# A helical minibinder and a winged helix-turn-helix target

The target was a bacterial protein containing a winged helix-turn-helix domain.

Target sequence: MDPTPTDKKEKKEAMKKLRRSRSIWIKKASATVKSQKKSLKSIKEQLEKGAGTIPELADAIGMPTHEVLWFMAALKKYGEIVEAEKDGGYFRYALTENVSHKES

The starting binder, 81 residues long: GEEEVRSFARDLRPVWPAGMRRMFVRMALAQGLSPEEARRYADRLVRYLAGMSDIERARRILAMLEENGFERLLREAARAQ

A model of the two together, with the target as the first chain:
């Protein structure tokens, strides 16, 4: 008959631990978002110096290429960068504010 | 549009799958998942996306930037497997 009273207490304590564990990871997720904002700022500062391809930006900033790719995709989705010209197999990207874009 | 997807597909090629796996782990951690859960979800997504063409893979990864896009893709991958 151990499973009924002890099992419920153990399940209740396990759920409390799980909620607290998730709270810790959620707070670490907030720190991750703050770090992402810093990475985005670094990318924008580099683009202020001129248009660049993703590998060029990664080298200049010292950021892994897969991170640059992801953050550039986000910046493009929100209209902060545009594809300027092609350099070999890669597009060069520029800040929208630095390029006269087709206006409709 | 389709040109955006093609451009992303080209830029994705040199970092697929290892680099994108790392980003999937980071996205899962950002949602409050444990490191072990994050790795499991990332592996599932990579396996699911690996069966797609370069263009379709790029389209699906770009869609993850939409609200709840990561969770939707995870559920889709789970159903397919």
């Amino acid at each position: 008959m151990d499973p009924t009273p002890t099992d419920k207490k153990e399940k209740k304590e396990a759920m409390k631990k799980l909620r607290r564990s998730r709270s810790i990871w959620i707070k670490k997720a907030s720190a991750t978002v703050k770090s992402q904002k810093k990475s985005l700022k670094s990318i924008k500062e580099q683009l202020e110096k001129g248009a660049g391809t993703i590998p060029e930006l990664a080298d200049a900033i010292g950021m892994p290429t897969h991170e640059v790719l992801w953050f550039m995709a986000a910046l493009k989705k929100y209209g902060e960068i545009v594809e300027a010209e092609k350099d070999g197999g890669y597009f060069r990207y520029a800040l929208t504010e630095n390029v006269s874009h087709k206006e409709s | 549009g389709e040109e955006e997807v093609r451009s992303f597909a080209r830029d994705l090629r040199p970092v697929w799958p290892a680099g994108m796996r790392r980003m999937f782990v980071r996205m899962a951690l950002a949602q409050g998942l444990s490191p072990e859960e994050a790795r499991r979800y990332a592996d599932r997504l990579v396996r699911y996306l690996a069966g797609m063409s370069d263009i379709e893979r790029a389209r699906r990864i770009l869609a993850m930037l939409e609200e709840n896009g990561f969770e939707r893709l995870l559920r889709e991958a789970a159903r397919a497997q």

The site lay along a target helix bearing His66, Glu67, Leu69, Trp70, Ala73 and Lys77, and extended to the strands around Phe91 and a separate helix carrying Trp25. Binder helix 1 lay against the strands and target Leu69, while helices 2 and 4 met at target Trp70.

All structures and changes in binding described here were computed, not measured. Each mutant was made from, and compared with, the best design up to that point, called the baseline.

## The helical faces and their rim

The first mutant had leucine in place of binder Glu3 and tyrosine in place of Leu12, both in helix 1. Glu3 had grazed target Phe91, and Leu12 had rested on target Leu69. Predicted affinity fell, and the pair was dropped. The mutant could not be placed reliably on the target. A bulky phenol may have fitted poorly where two leucines had met, but neither change was tested alone.

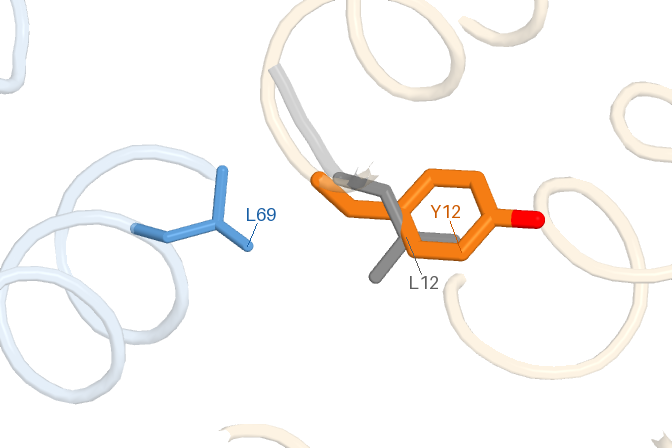
Tyrosine in place of binder Leu12 is shown beside target Leu69, with the old side chain gray, the new one orange and target residues blue. These views use one predicted model apiece and draw its polar contacts as dashes; the text counts only contacts that most of the models share.

In binder helix 2, tyrosine replaced Met23 and histidine replaced Arg26. The methionine had lain against target His66, Glu67 and Trp70, and the arginine had formed a salt bridge with that glutamate. Together the changes were predicted to destabilize the complex severely, and no dependable binding geometry emerged. Histidine, short and mostly uncharged, probably could not keep the bridge, while the rigid tyrosine may have crowded the site.

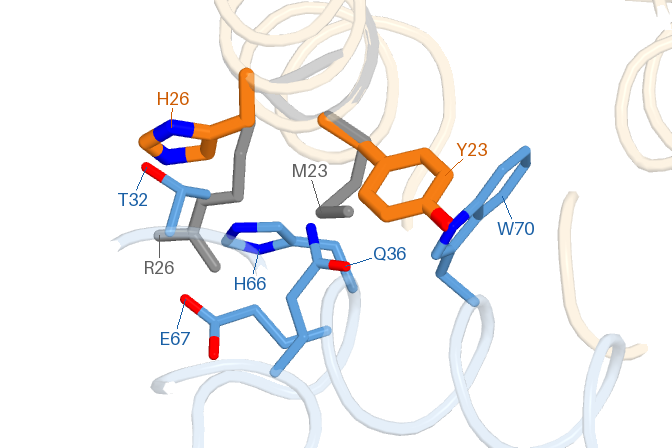
Tyrosine for binder Met23 and histidine for Arg26 are overlaid on the earlier pose, near target His66, Glu67 and Trp70.

Valine was tried in place of Leu33, a binder loop residue that brushed target Arg22 and Trp25. Predicted affinity hardly moved, so the baseline stood. Valine kept only a glancing contact with the tryptophan, suggesting that little depended on this side chain.

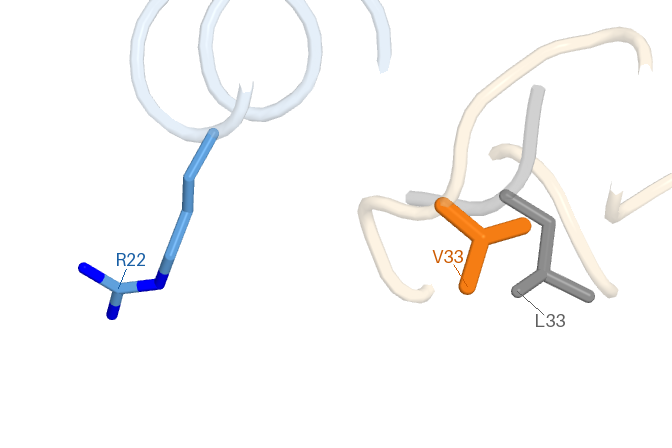
Valine in place of binder Leu33 is shown with target Arg22.

Nearby, in binder helix 3, leucine replaced Pro35, which had rested against target Trp25. The complex was predicted to be about as stable as before, and proline stayed. The binder shifted, leaving the leucine without a lasting partner. Binder Glu3 gained packing against target Phe91, while binder Ser7 lost its hydrogen bond to target Glu83 and binder Met20 left target Trp70. Gains and losses may have cancelled.

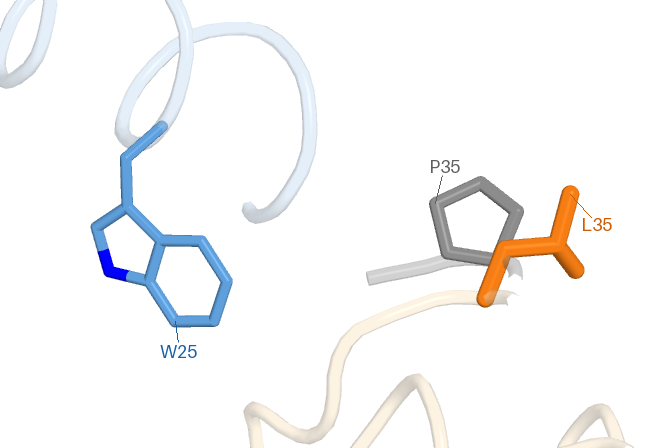
Leucine in place of binder Pro35 is shown with target Trp25.

The next mutant combined glutamine in place of binder Phe8 with asparagine in place of Leu29. The phenyl ring, on helix 1, had covered target Leu69 and Ala73; the leucine, on helix 2, had only skimmed target Trp25 and Ala29. Predicted affinity fell steeply, and both changes were discarded. With no trustworthy structure to inspect, loss of the ring's nonpolar contact was a plausible cause, though the asparagine could have contributed.

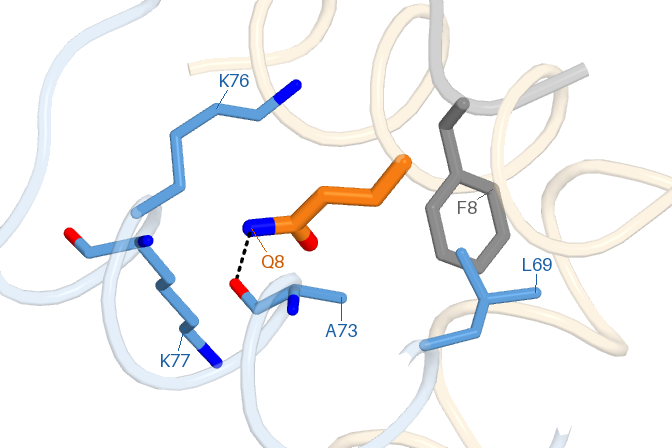
Glutamine in place of binder Phe8 is shown with target Leu69, Ala73, Lys76 and Lys77.

Lysine was then put in place of binder Arg26, the partner of target Glu67. This left predicted affinity essentially unchanged and was not adopted. Lysine preserved the salt bridge, so either long, positive side chain seemed to serve. Elsewhere, binder Ser7 and Asp11 lost their respective hydrogen bonds to target Glu83 and Tyr93.

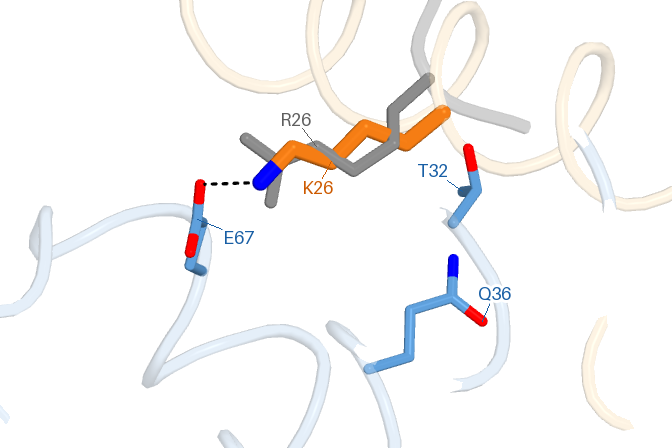
Lysine in place of binder Arg26 is shown with target Thr32, Gln36 and Glu67.

In binder helix 4, leucine replaced Ile61, which had pressed against target Trp70, and phenylalanine replaced Leu62, which had scarcely reached target Ala73. The pair was predicted to destabilize the complex and was set aside. The mutant's placement was uncertain. Altered branching at one position or added bulk at the other might have disturbed the seating of the helix.

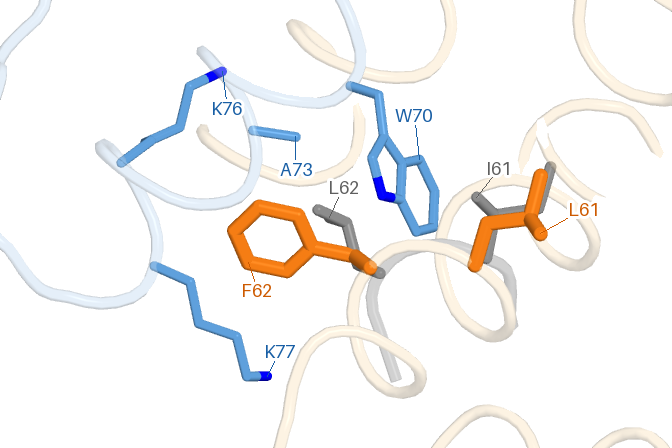
Leucine for binder Ile61 and phenylalanine for Leu62 are shown with target Trp70, Ala73, Lys76 and Lys77.

## The end of helix 2 and the start of helix 1

Isoleucine took the place of binder Ala30, a helix 2 residue in faint contact with target Ala29. Predicted affinity held level, and alanine was retained. The larger side chain did pack against target Thr32, Val33 and Gln36, but the added contact brought no evident benefit.

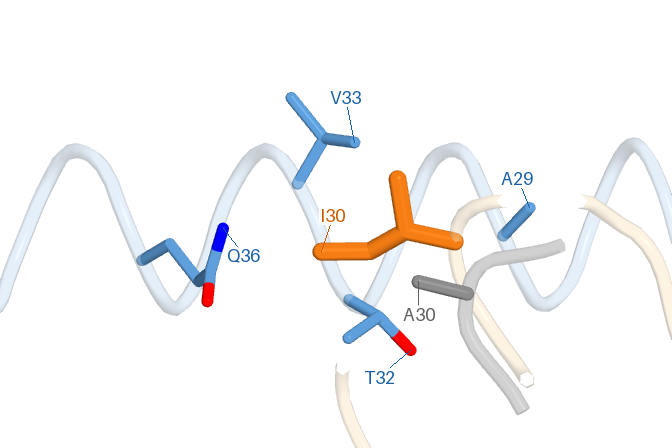
Isoleucine in place of binder Ala30 is shown with target Ala29, Thr32, Val33 and Gln36.

In the adjoining binder loop, methionine replaced Gly32, which had lightly touched target Arg22, Trp25, Ile26 and Ala29. A large fall in predicted affinity followed, and glycine stayed. No convincing complex was obtained. There may have been no room for a side chain, or the loop may have needed backbone angles that glycine adopts most easily.

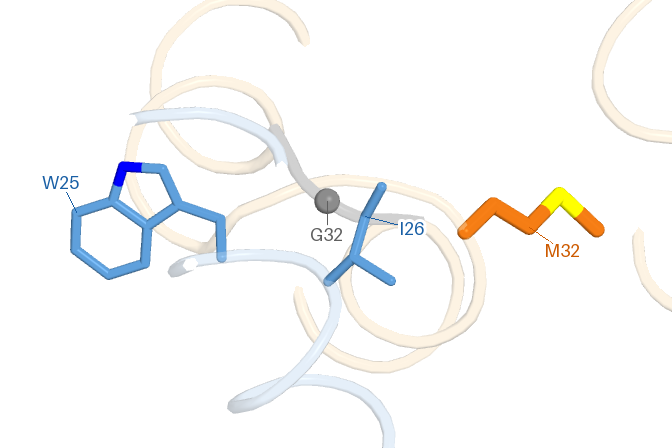
Methionine in place of binder Gly32 is overlaid on the earlier pose, beside target Trp25 and Ile26.

Another mutant carried glutamine in place of binder Glu4, which had leaned on target Lys76 from helix 1. The change was predicted neither to stabilize nor to destabilize the complex appreciably, and was not kept. Glutamine made only marginal contact with the lysine, implying that the glutamate's charge and packing offered little net advantage.

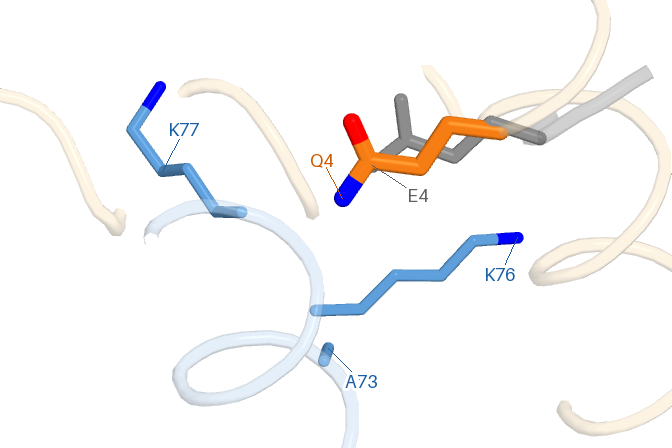
Glutamine in place of binder Glu4 is shown with target Ala73, Lys76 and Lys77.

Binder Ala30, with its slight contact to target Ala29, was next replaced by tryptophan. Predicted affinity dropped, leaving the baseline as it was. The binding geometry was unresolved, but since isoleucine had been tolerated, the indole probably exceeded the available space.

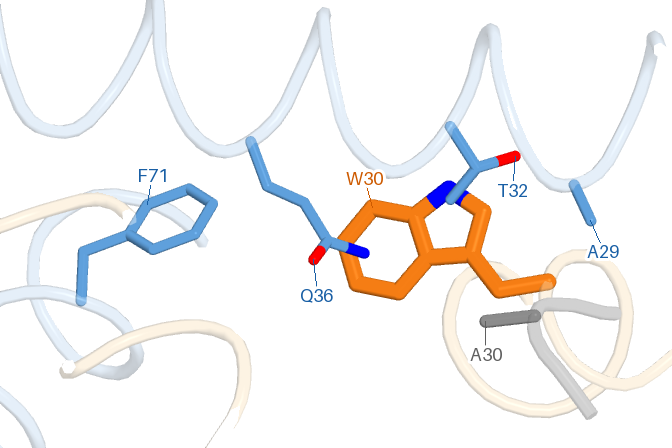
Tryptophan in place of binder Ala30 is shown with target Ala29, Thr32, Gln36 and Phe71.

## Along the target helix from Glu67 to Lys77

Leucine in place of binder Phe8 was paired with glutamate in place of Met27, in helix 2. The former residue had contacted target Leu69 and Ala73, the latter target Trp70. These changes were predicted to destabilize the complex greatly and were rejected. No reliable arrangement was found. Burying a carboxylate against the indole would be costly, and leucine offers less surface than phenylalanine, but the two effects could not be separated.

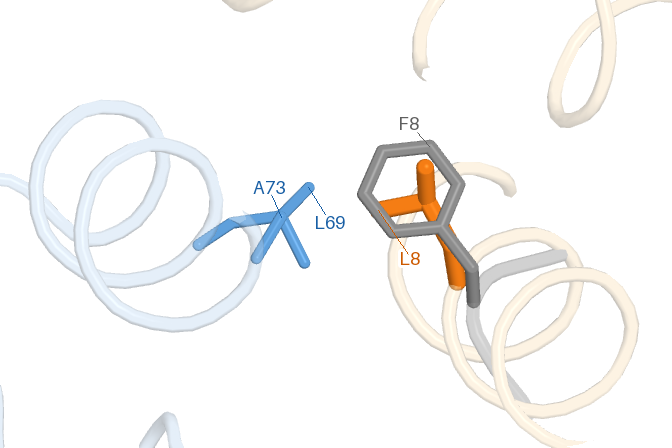
Leucine in place of binder Phe8 is overlaid on the earlier pose, with target Leu69 and Ala73.

Arginine was put in place of binder Met23, which had touched target His66, Glu67 and Trp70. Predicted affinity rose sharply, and this mutant became the baseline. Arginine still lay against the tryptophan and now joined binder Arg26 in bridging to the glutamate. Its long stem and charged tip apparently suited a spot where an aromatic ring adjoined an acid. The gain came despite lost packing between binder Asp11 and target Leu69, and between binder Met20 and target Trp70.

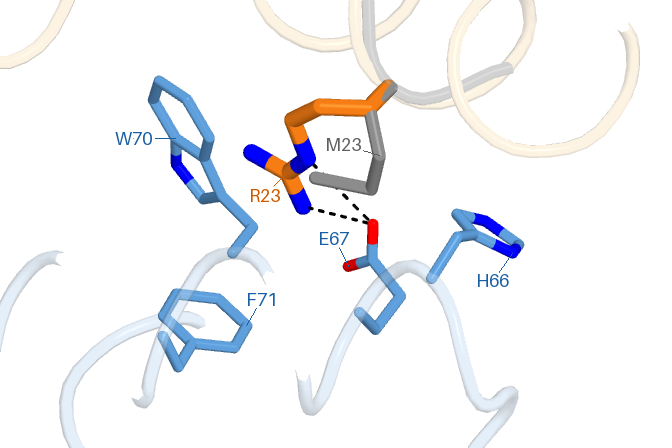
Arginine in place of binder Met23 is shown with target His66, Glu67, Trp70 and Phe71, the old binder overlaid on the new pose.

On that background, tryptophan replaced binder Phe8, the ring over target Leu69 and Ala73, and aspartate replaced binder Glu66, a loop residue just within reach of target Lys77. The pair was predicted to stabilize the complex, and both were carried forward. Tryptophan kept the nonpolar contacts and added a hydrogen bond to the backbone of target Leu69, which a phenyl ring cannot donate. Aspartate formed a salt bridge with the lysine, so either change could have supplied the gain. Binder Asp11 also met target Tyr90, while binder Ser7 lost its hydrogen bond to target Tyr93.

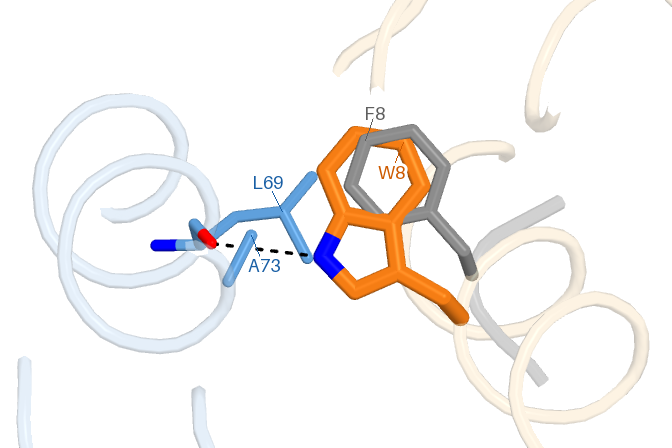
Tryptophan in place of binder Phe8 is shown with target Leu69 and Ala73.

## The target's strands and neighboring helices

Glycine was tried in place of binder Glu4, which by now both packed against target Lys76 and formed a salt bridge with it. Predicted affinity rose, and glycine entered the baseline. It only grazed target Glu83 and Phe91, but its neighbors engaged the strands: binder Glu3 and Arg10 packed against target Lys86 and Tyr90, respectively, and binder Ser7 hydrogen-bonded to the backbone of target Phe91. Because glutamine had made no difference on the earlier baseline, removing bulk probably mattered more than removing charge, letting helix 1 settle against the strands.

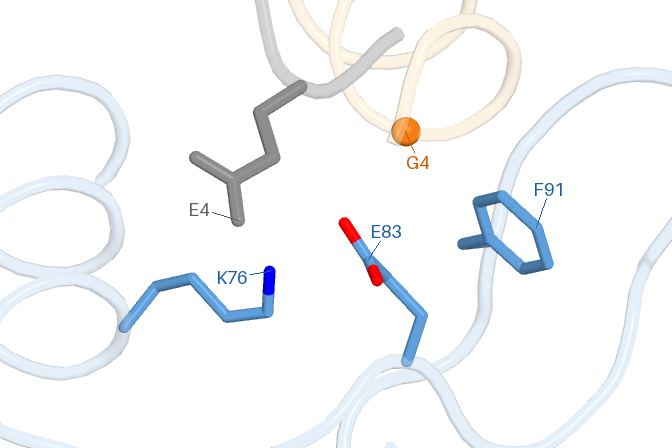
Glycine in place of binder Glu4 is shown with target Lys76, Glu83 and Phe91.

Arginine then replaced binder Leu33, still in slight contact with target Trp25. There was no appreciable change in predicted affinity, and leucine remained. The arginine found no consistent partner, which, like the valine result, pointed to a peripheral position.

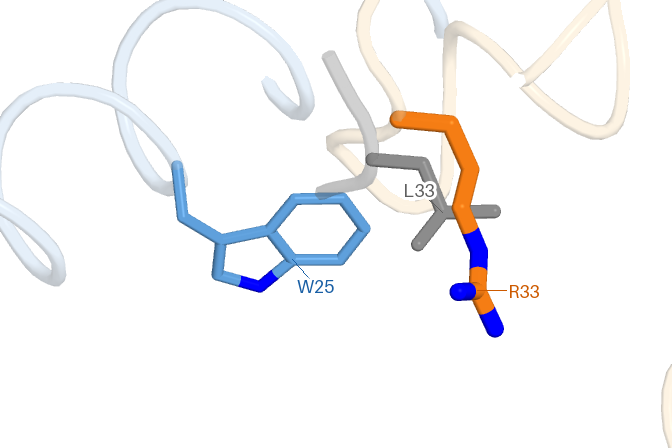
Arginine in place of binder Leu33 is shown with target Trp25.

A further mutant had glutamate in place of binder Gly4 and phenylalanine in place of Trp8, as in the starting sequence. Glycine had sat lightly by target Glu83 and Phe91; tryptophan had covered target Leu69 and Ala73 and bonded to that leucine's backbone. The reversal was predicted to destabilize the complex and was not retained. Phenylalanine kept the packing without the hydrogen bond, and glutamate returned to target Lys76. The binder shifted, its Arg10 meeting target Gly89 as its Glu3 lost packing against target Lys86 and its Ser7 lost the bond to target Phe91. This supported the value of Gly4 and Trp8 together without ranking them.

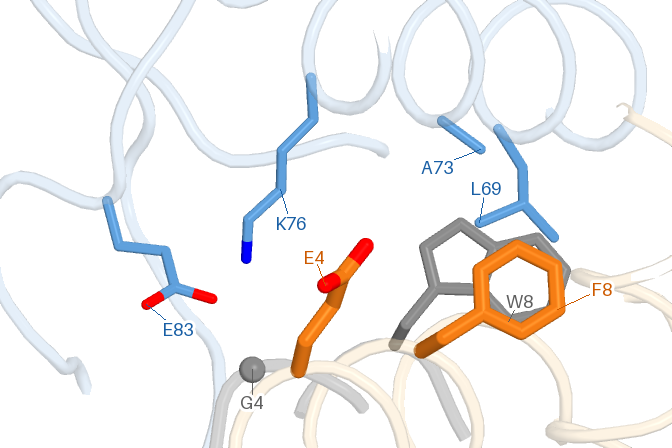
Glutamate for binder Gly4 and phenylalanine for Trp8 are shown with target Leu69, Ala73, Lys76 and Glu83, the old binder overlaid on the new pose.

Glycine in place of binder Ser7 was combined with alanine in place of Leu65. The serine had packed against target Phe91 and bonded to its backbone, while the leucine, in helix 4, had nestled among target Trp70, Ala73, Ala74 and Lys77. Predicted affinity fell heavily, and the baseline was kept. The mutant had no well-defined position on the target. The truncations presumably removed a polar anchor and a hydrophobic one, either of which might explain the loss.

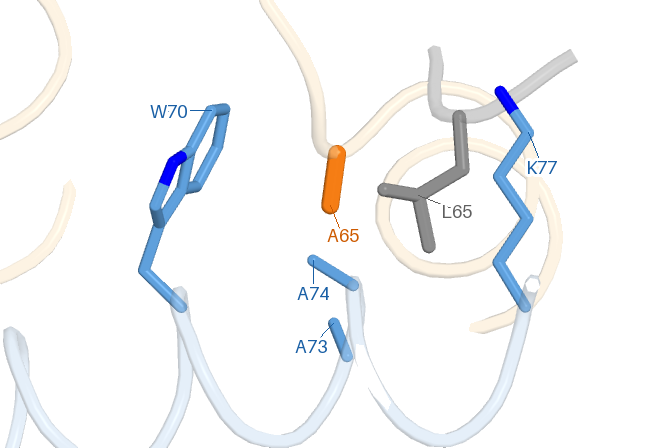
Alanine in place of binder Leu65 is shown with target Trp70, Ala73, Ala74 and Lys77.

## The interface as a whole

The best design carried Gly4, Trp8, Arg23 and Asp66, and its predicted affinity was far above that of the starting binder.

Final sequence: GEEGVRSWARDLRPVWPAGMRRRFVRMALAQGLSPEEARRYADRLVRYLAGMSDIERARRILAMLDENGFERLLREAARAQ

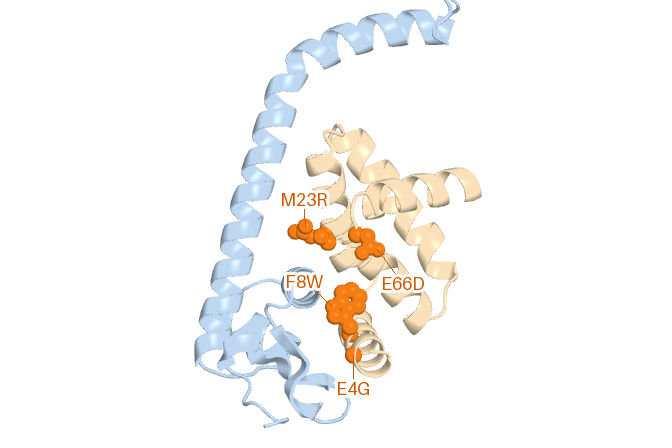
The whole final complex is shown with the target pale blue, the binder pale orange and the side chains that differ from the start as orange spheres.

The predictions favored a nonpolar center flanked by complementary charges. Binder Met27, Ile61, Met64 and Leu65 surrounded target Trp70, while binder Trp8 and Leu12 covered target Leu69. Target Glu67 was best met by arginine at binder position 23, the clearest single gain, alongside arginine or lysine at 26. Acidic binder residues Asp66 and Glu3 paired with target Lys77 and Lys86, respectively, although their separate worth was not established. Near the strands, glycine was favored at binder position 4, with Ser7 bonding to the target backbone.

The predictions disfavored methionine at binder position 32 and tryptophan at 30, whereas the changes at 33 and 35 mattered little. The double mutants suggested, less directly, that a binder should avoid polar replacements such as glutamine at 8 or glutamate at 27, extra bulk at 12 or 62, and trimming the side chains at 7 or 65.